The target is the tRNA lysidine(34) synthetase TilS from Bacillota, possibly a single domain of it: MQVFPIKVGQTQIINHRKFSLLEDERSFTLTVENTPHEITLRTRRSGDKLLLSNGQHQKLSKRFINEKIPEYERDNYLILLFDNQIVWVEKIYNMSDYLKKGSKHYKIKLD

The starting design is an 80-residue minibinder: SAEMYEFLIQQLEQMLDFFQDMFAEAQEEERKQSEKKDKEGGILSYYYQQLVKFLRFLLRQIREVGEFLVDQKRAAEAAQ

Predicted structure:
């Protein structure tokens, strides 16, 4: 598991890619109810789970399998957490697909 | 023009809202059908699984185009 420095409004270089997280009222990417107190950007950890509709969860390991992502690539996927809740996983998960509520919008760019 | 981009952004916002509702409904129907232990439930569960995969892809595309259009609108405004 790798943890990367992250600050809203700054661009970070992570494994030769540019990552940025911006608060933006017009963003289509991520919508949450409240401004988070703690923001974490990391790779996968044992026991990671994804919040779905109706309070149900799916193991991140199951999501990688369902998306046919080989084991050797899985540690390269970036995971964004707001207050210890996974809100986004690169290419394979967006919490806003399951929980359509909030007025705080975030733009995620990964080049 | 910035006005053209704003119109397109608003259309995509409506599309996002509509397809998010469809995604949530498709997921719930997939869950309900998968809990049935008969042939019809298995067939419908598979159908909804495919629909969920398609809607997830579609939502991703709508988001990417939406982000692009917002960037383009702001670039047009900055040039005025």
């Amino acid at each position: 598991m790798q943890v990367f420095p992250i600050k809203v409004g700054q661009t970070q270089i992570i494994n030769h890619r540019k990552f940025s997280l911006l608060e933006d009222e017009r963003s289509f990417t991520l919508t949450v109810e409240n401004t988070p107190h703690e923001i974490t950007l990391r790779t996968r950890r044992s026991g990671d789970k994804l919040l779905l509709s109706n309070g149900q969860h799916q193991k991140l390991s199951k999501r990688f399998i369902n998306e046919k992502i080989p084991e050797y690539e899985r540690d390269n996927y970036l995971i964004l957490l707001f207050d210890n809740q996974i809100v986004w996983v690169e290419k394979i998960y967006n919490m806003s697909d399951y929980l359509k509520k909030g007025s705080k919008h975030y733009k995620i760019k990964l080049d | 023009s910035a006005e053209m981009y704003e119109f397109l952004i608003q259309q995509l916002e409506q599309m996002l809202d509509f397809f998010q509702d469809m995604f949530a409904e498709a997921q719930e129907e997939e869950r309900k059908q998968s809990e049935k232990k008969d042939k019809e439930g298995g067939i419908l569960s598979y159908y909804y699984q495919q629909l969920v995969k398609f809607l997830r892809f579609l939502l991703r595309q709508i988001r990417e185009v939406g982000e692009f259009l917002v960037d383009q609108k702001r670039a047009a405004e900055a040039a005025q």

Two binder helices lie across the site. At one end, the target presents a loop carrying Asp24, Arg26 and Phe28. In the middle sit its Ser96, Asp97 and Tyr98, with Lys100 nearby, and farther along is a polar helix bearing its Lys62, Asn66 and Glu67. All structures and outcomes here are computed predictions, not assay results.

The first step takes binder Arg63 to Ser, and predicted binding moves downward. From the second helix, the arginine reaches target Phe28 and Thr29 and forms a salt bridge with Asp97. Serine keeps the hydrogen bond to the Phe28 backbone but loses Thr29 and Asp97, so length and charge probably both matter.

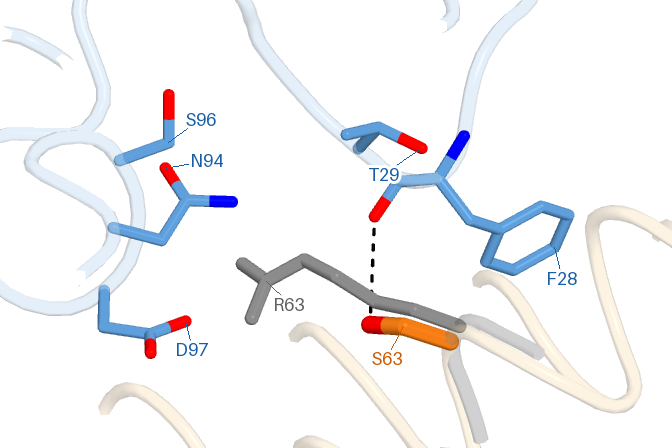
Binder Arg63 to Ser near target Phe28, Thr29 and Asp97, with the old side chain gray, the new one orange and target residues blue. Dashes in these pictures mark polar contacts in a single prediction; the discussion ignores those that don't recur across predictions.

When binder Phe23 to Leu is modeled, the complex is stabilized. Both side chains rest against target Asp97 and Tyr98 from the first helix. The smaller, more flexible leucine may let the helices settle, since binder Arg63 gains a hydrogen bond to the target's Ser96 backbone. This variant becomes the current lead.

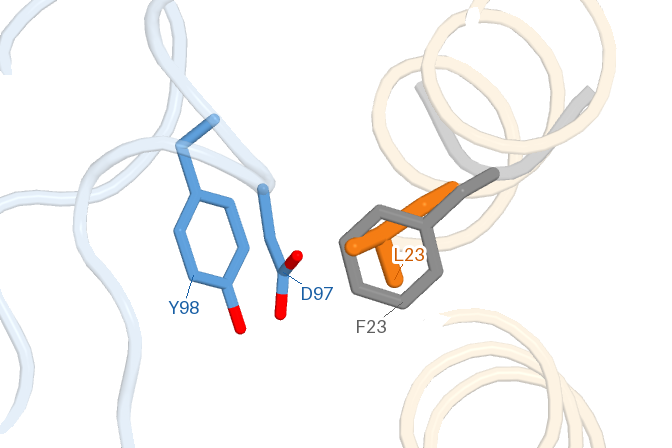
Binder Phe23 to Leu beside target Asp97 and Tyr98.

Binder Gln27 to Glu, a turn farther along, is probably a wash for predicted binding. The glutamine lies against target Leu52, while glutamate hydrogen-bonds to Tyr98 instead. One contact seems to pay for the other, and the lead stands.

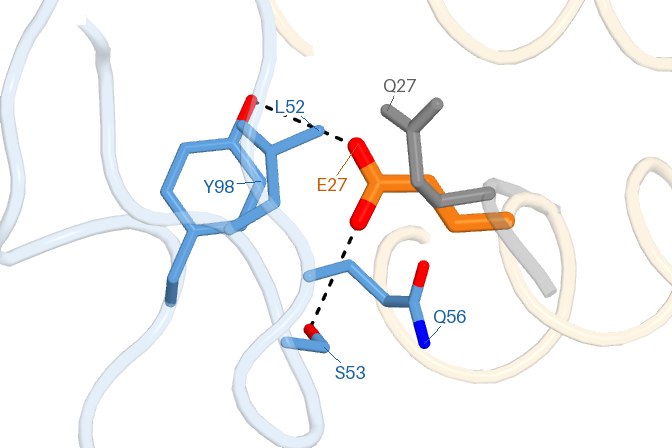
Binder Gln27 to Glu near target Leu52 and Tyr98.

Changing binder Leu59 to Trp makes the design bind worse in the model. Either residue touches target Asp97, but the bulky indole appears to disturb the first helix. Despite gains elsewhere, binder Gln20, Asp21 and Leu23 lose their contacts with target Ser96, Lys100 and Tyr98, respectively.

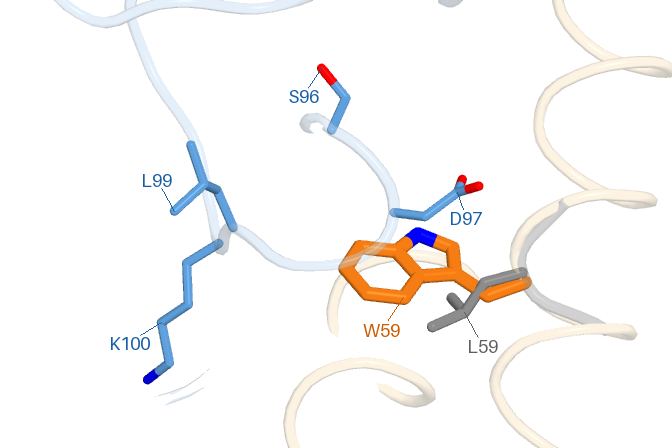
Binder Leu59 to Trp near target Ser96, Asp97 and Lys100, with the old binder laid onto the new pose.

For binder Gly66 to Tyr, predicted binding is far lower. The glycine only grazes target Phe28. Tyrosine contacts that ring and Arg26, but the pose shifts, and binder Ile9 and Leu12 come away from Phe28. The space above the glycine is apparently room that the target's ring needs.

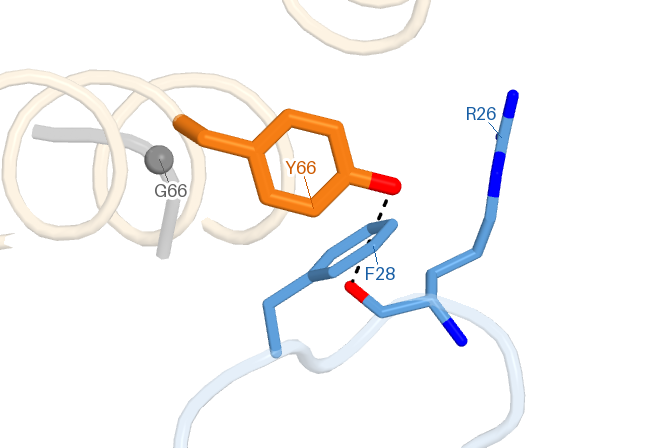
Binder Gly66 to Tyr beside target Arg26 and Phe28.

The binder Arg74 to Trp variant should bind less tightly than the current lead. A salt bridge to target Asp24 gives way to contact with Glu25, and this acidic stretch of loop likely suits a positive charge better than an aromatic ring.

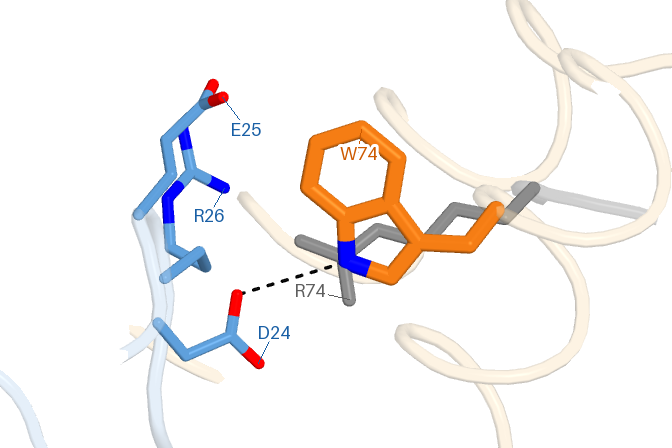
Binder Arg74 to Trp near target Asp24, Glu25 and Arg26.

The next step, binder Gln27 to Asn, moves predicted binding in neither direction. The shorter amide leaves target Leu52 and just brushes Tyr98, which suggests the Leu52 contact is dispensable. The lead is unchanged.

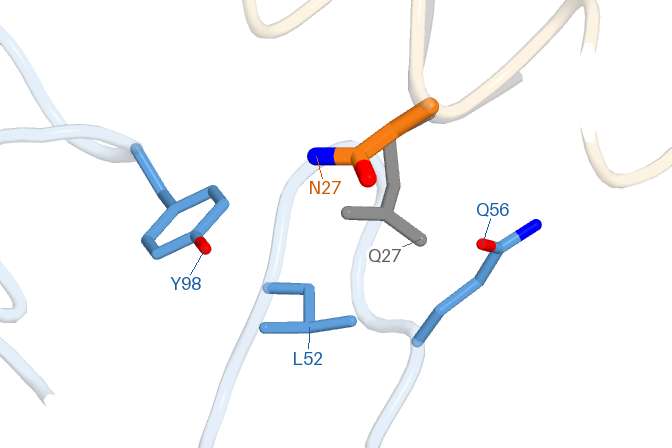
Binder Gln27 to Asn near target Leu52 and Tyr98.

When binder Gln27 to Arg and Gly66 to Glu are modeled together, the complex is severely destabilized. No reliable pose emerges, so there are no new contacts to read. Crowding of target Phe28 by the glutamate would fit the tyrosine result, but the arginine cannot be excused.

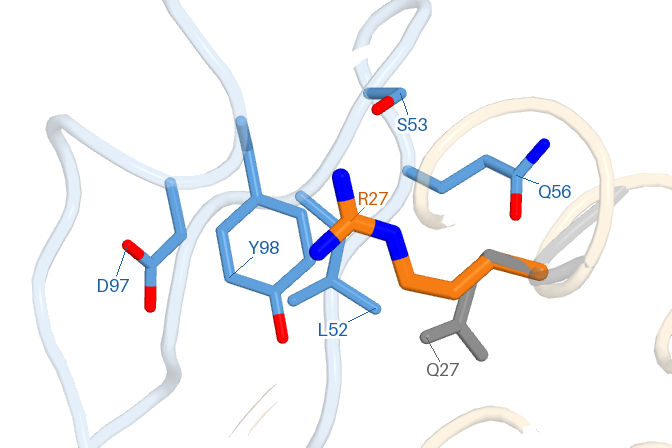
Binder Gln27 to Arg near target Leu52 and Tyr98, with the variant laid onto the earlier design's pose.

Binder Lys53 to Arg is a probable improvement in predicted binding. The lysine contacts target Asn66 and hydrogen-bonds to its backbone, whereas arginine lies along the target's Glu67 and Lys68, forming a salt bridge with the glutamate. Binder Gln20 and Gln27 also gain hydrogen bonds to target Asp97 and Tyr98, so the benefit may be spread across the interface. This is now the current lead.

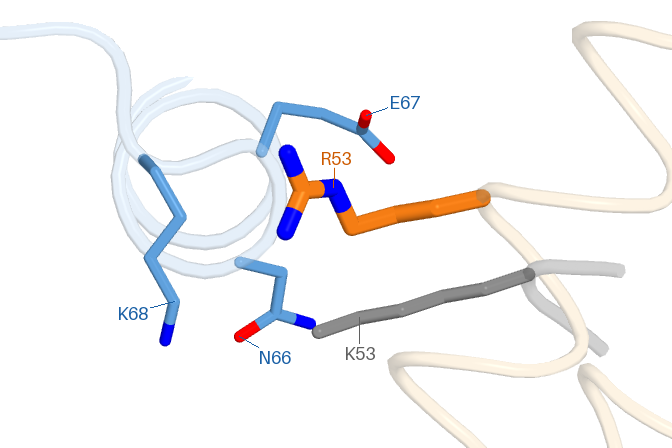
Binder Lys53 to Arg beside target Asn66, Glu67 and Lys68.

With binder Glu13 to Gln and Arg53 to Glu, the design is expected to bind no differently. Position 13 loses its salt bridge to target Arg26 but still touches Phe28, and position 53 loses its bridge to target Glu67. The contacts don't explain this tolerance, which cautions against crediting the previous gain to a salt bridge alone. Neither substitution is kept.

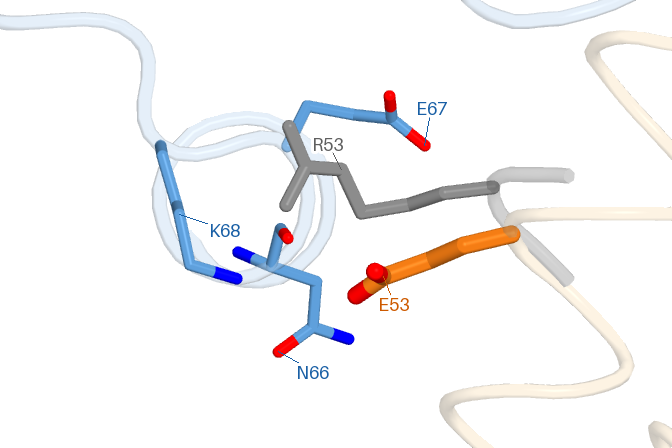
Binder Arg53 to Glu beside target Asn66, Glu67 and Lys68.

For binder Asp71 to Met, predicted binding holds steady. Methionine only skims target Lys107, and both the aspartate's salt bridge to that lysine and the one from binder Glu67 disappear. These pairings seem to contribute little, and the lead stays.

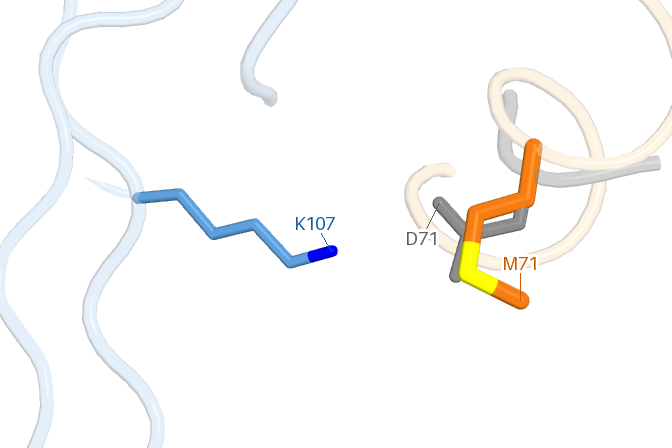
Binder Asp71 to Met beside target Lys107.

The variant combining binder Gln27 to Leu and Arg63 to Phe should bind less tightly than the current lead. Leucine keeps contact with target Leu52 and Tyr98 but cannot make the glutamine's hydrogen bonds. Phenylalanine sits against target Ser96, giving up the arginine's bonds to the Phe28 backbone and Asp97. The serine result makes position 63 the likelier cause, though this pair doesn't isolate it.

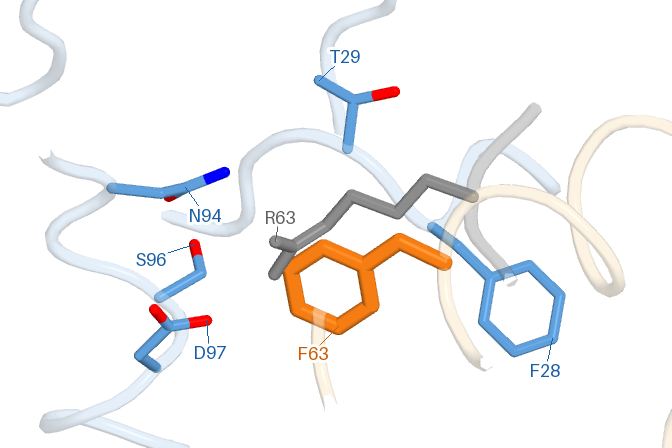
Binder Arg63 to Phe among target Phe28, Asn94, Ser96 and Asp97.

Binder Gln49 to Arg sends predicted binding neither up nor down. Both side chains lie against target Asn66, and the added charge finds no partner, so glutamine stays.

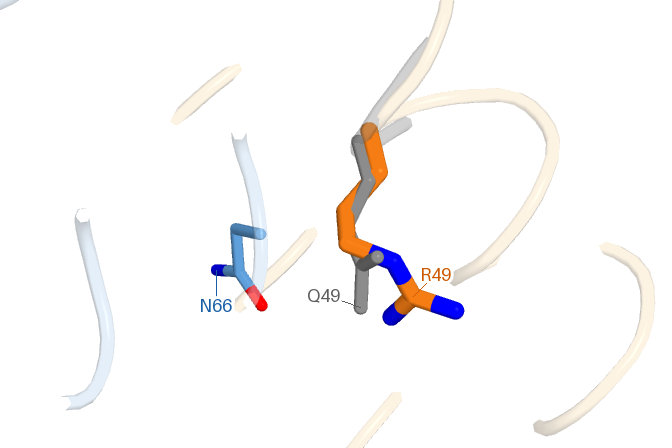
Binder Gln49 to Arg beside target Asn66.

When binder Arg31 to Gln and Gln49 to Val are modeled together, the complex is stabilized. Arg31 leans on target Gln56, while its replacement makes only glancing contact with Leu52, Gln56 and His57. Valine keeps the contact with target Asn66. Nothing in the contacts accounts for the gain, and neither substitution can be credited alone. Both enter the current lead.

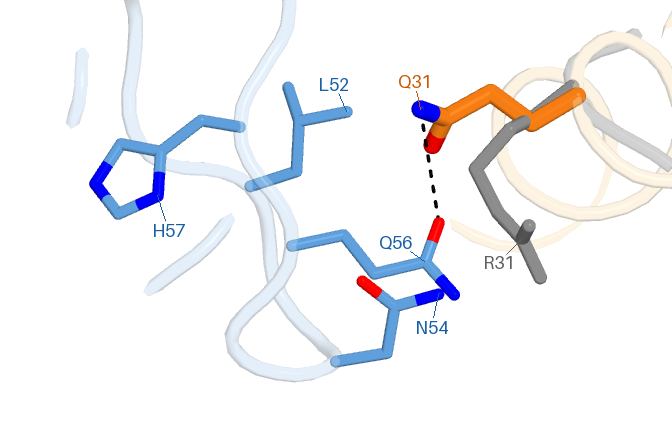
Binder Arg31 to Gln near target Leu52, Gln56 and His57.

Binder Glu30 to Asn with Arg53 to Gly is a probable impairment of predicted binding. Their salt bridges to target Lys62 and Glu67 vanish, and neither new residue holds a lasting contact. Since glutamate was tolerated at 53 in another pair, the cost may lie at position 30, or in glycine's missing side chain and poor helix propensity.

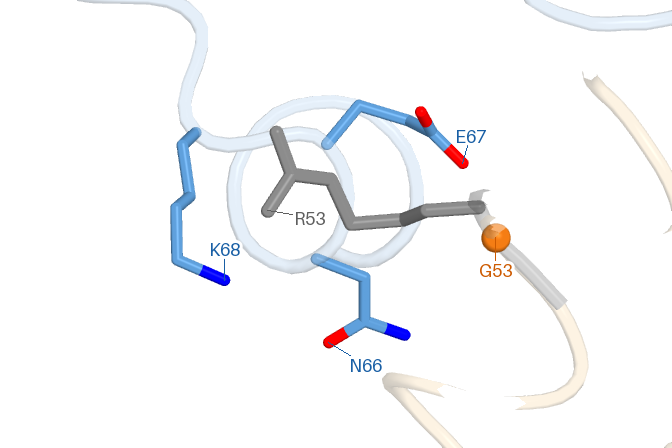
Binder Arg53 to Gly beside target Asn66, Glu67 and Lys68.

Changing binder Asp17 to Glu leaves modeled binding much as it was. The aspartate makes a salt bridge and a backbone hydrogen bond with target Lys100, which the longer glutamate scarcely contacts. Binder Asp21 still pairs with that lysine and may be enough. The lead keeps aspartate.

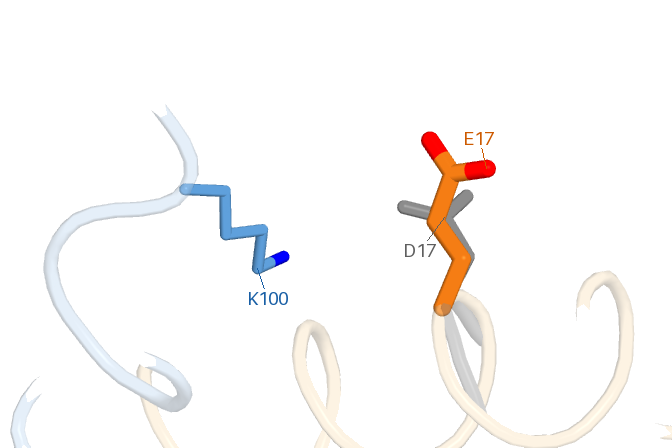
Binder Asp17 to Glu beside target Lys100.

For binder Gln27 to Asp with Arg74 to Ile, predicted binding is far lower. Aspartate keeps target Leu52 but loses the target's Tyr98 and Arg63, and isoleucine gives up the bridge to Asp24. Binder Glu6 and Glu13 also release target Arg26, and binder Ile9 leaves Phe28. This loosening around the loop echoes the tryptophan result in pointing to position 74, though the aspartate may share the blame.

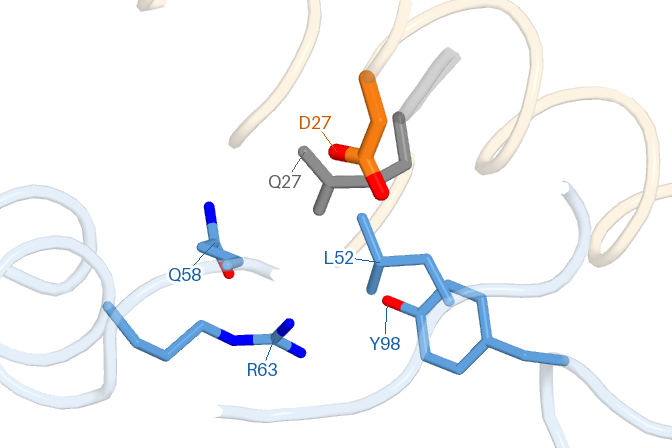
Binder Gln27 to Asp near target Leu52, Arg63 and Tyr98.

The best design carries Phe23 to Leu, Arg31 to Gln, Gln49 to Val and Lys53 to Arg. It has a confidently modeled interface and is predicted to bind far better than the start: SAEMYEFLIQQLEQMLDFFQDMLAEAQEEEQKQSEKKDKEGGILSYYYVQLVRFLRFLLRQIREVGEFLVDQKRAAEAAQ

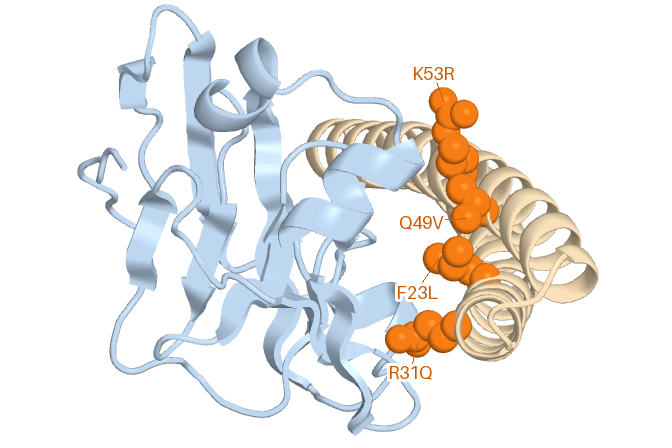
The final complex, with the target pale blue, the binder pale orange and side chains that differ from the start shown as orange spheres.

The predictions favor a binder that surrounds target Phe28 with the nonpolar Ile9, Leu12 and Val70 and leaves room for it with Gly66. They favor arginine at binder position 63, linking the target's Phe28 backbone to Asp97, and at 74, facing target Asp24. Against target Asp97 and Tyr98, leucine does better than phenylalanine at binder position 23, and better than tryptophan at 59.

Toward the target's polar helix, the favored binder has Glu30 and Arg53, though the charge at 53 appears negotiable, and Gln31 and Val49 help as a pair. Binder positions 17 and 71 can give up their salt bridges, and 27 accepts glutamine, glutamate or asparagine. The predictions disfavor bulk at 59 or 66, uncharged replacements for the arginines at 63 and 74, and stripping the contacts from 30 and 53 together.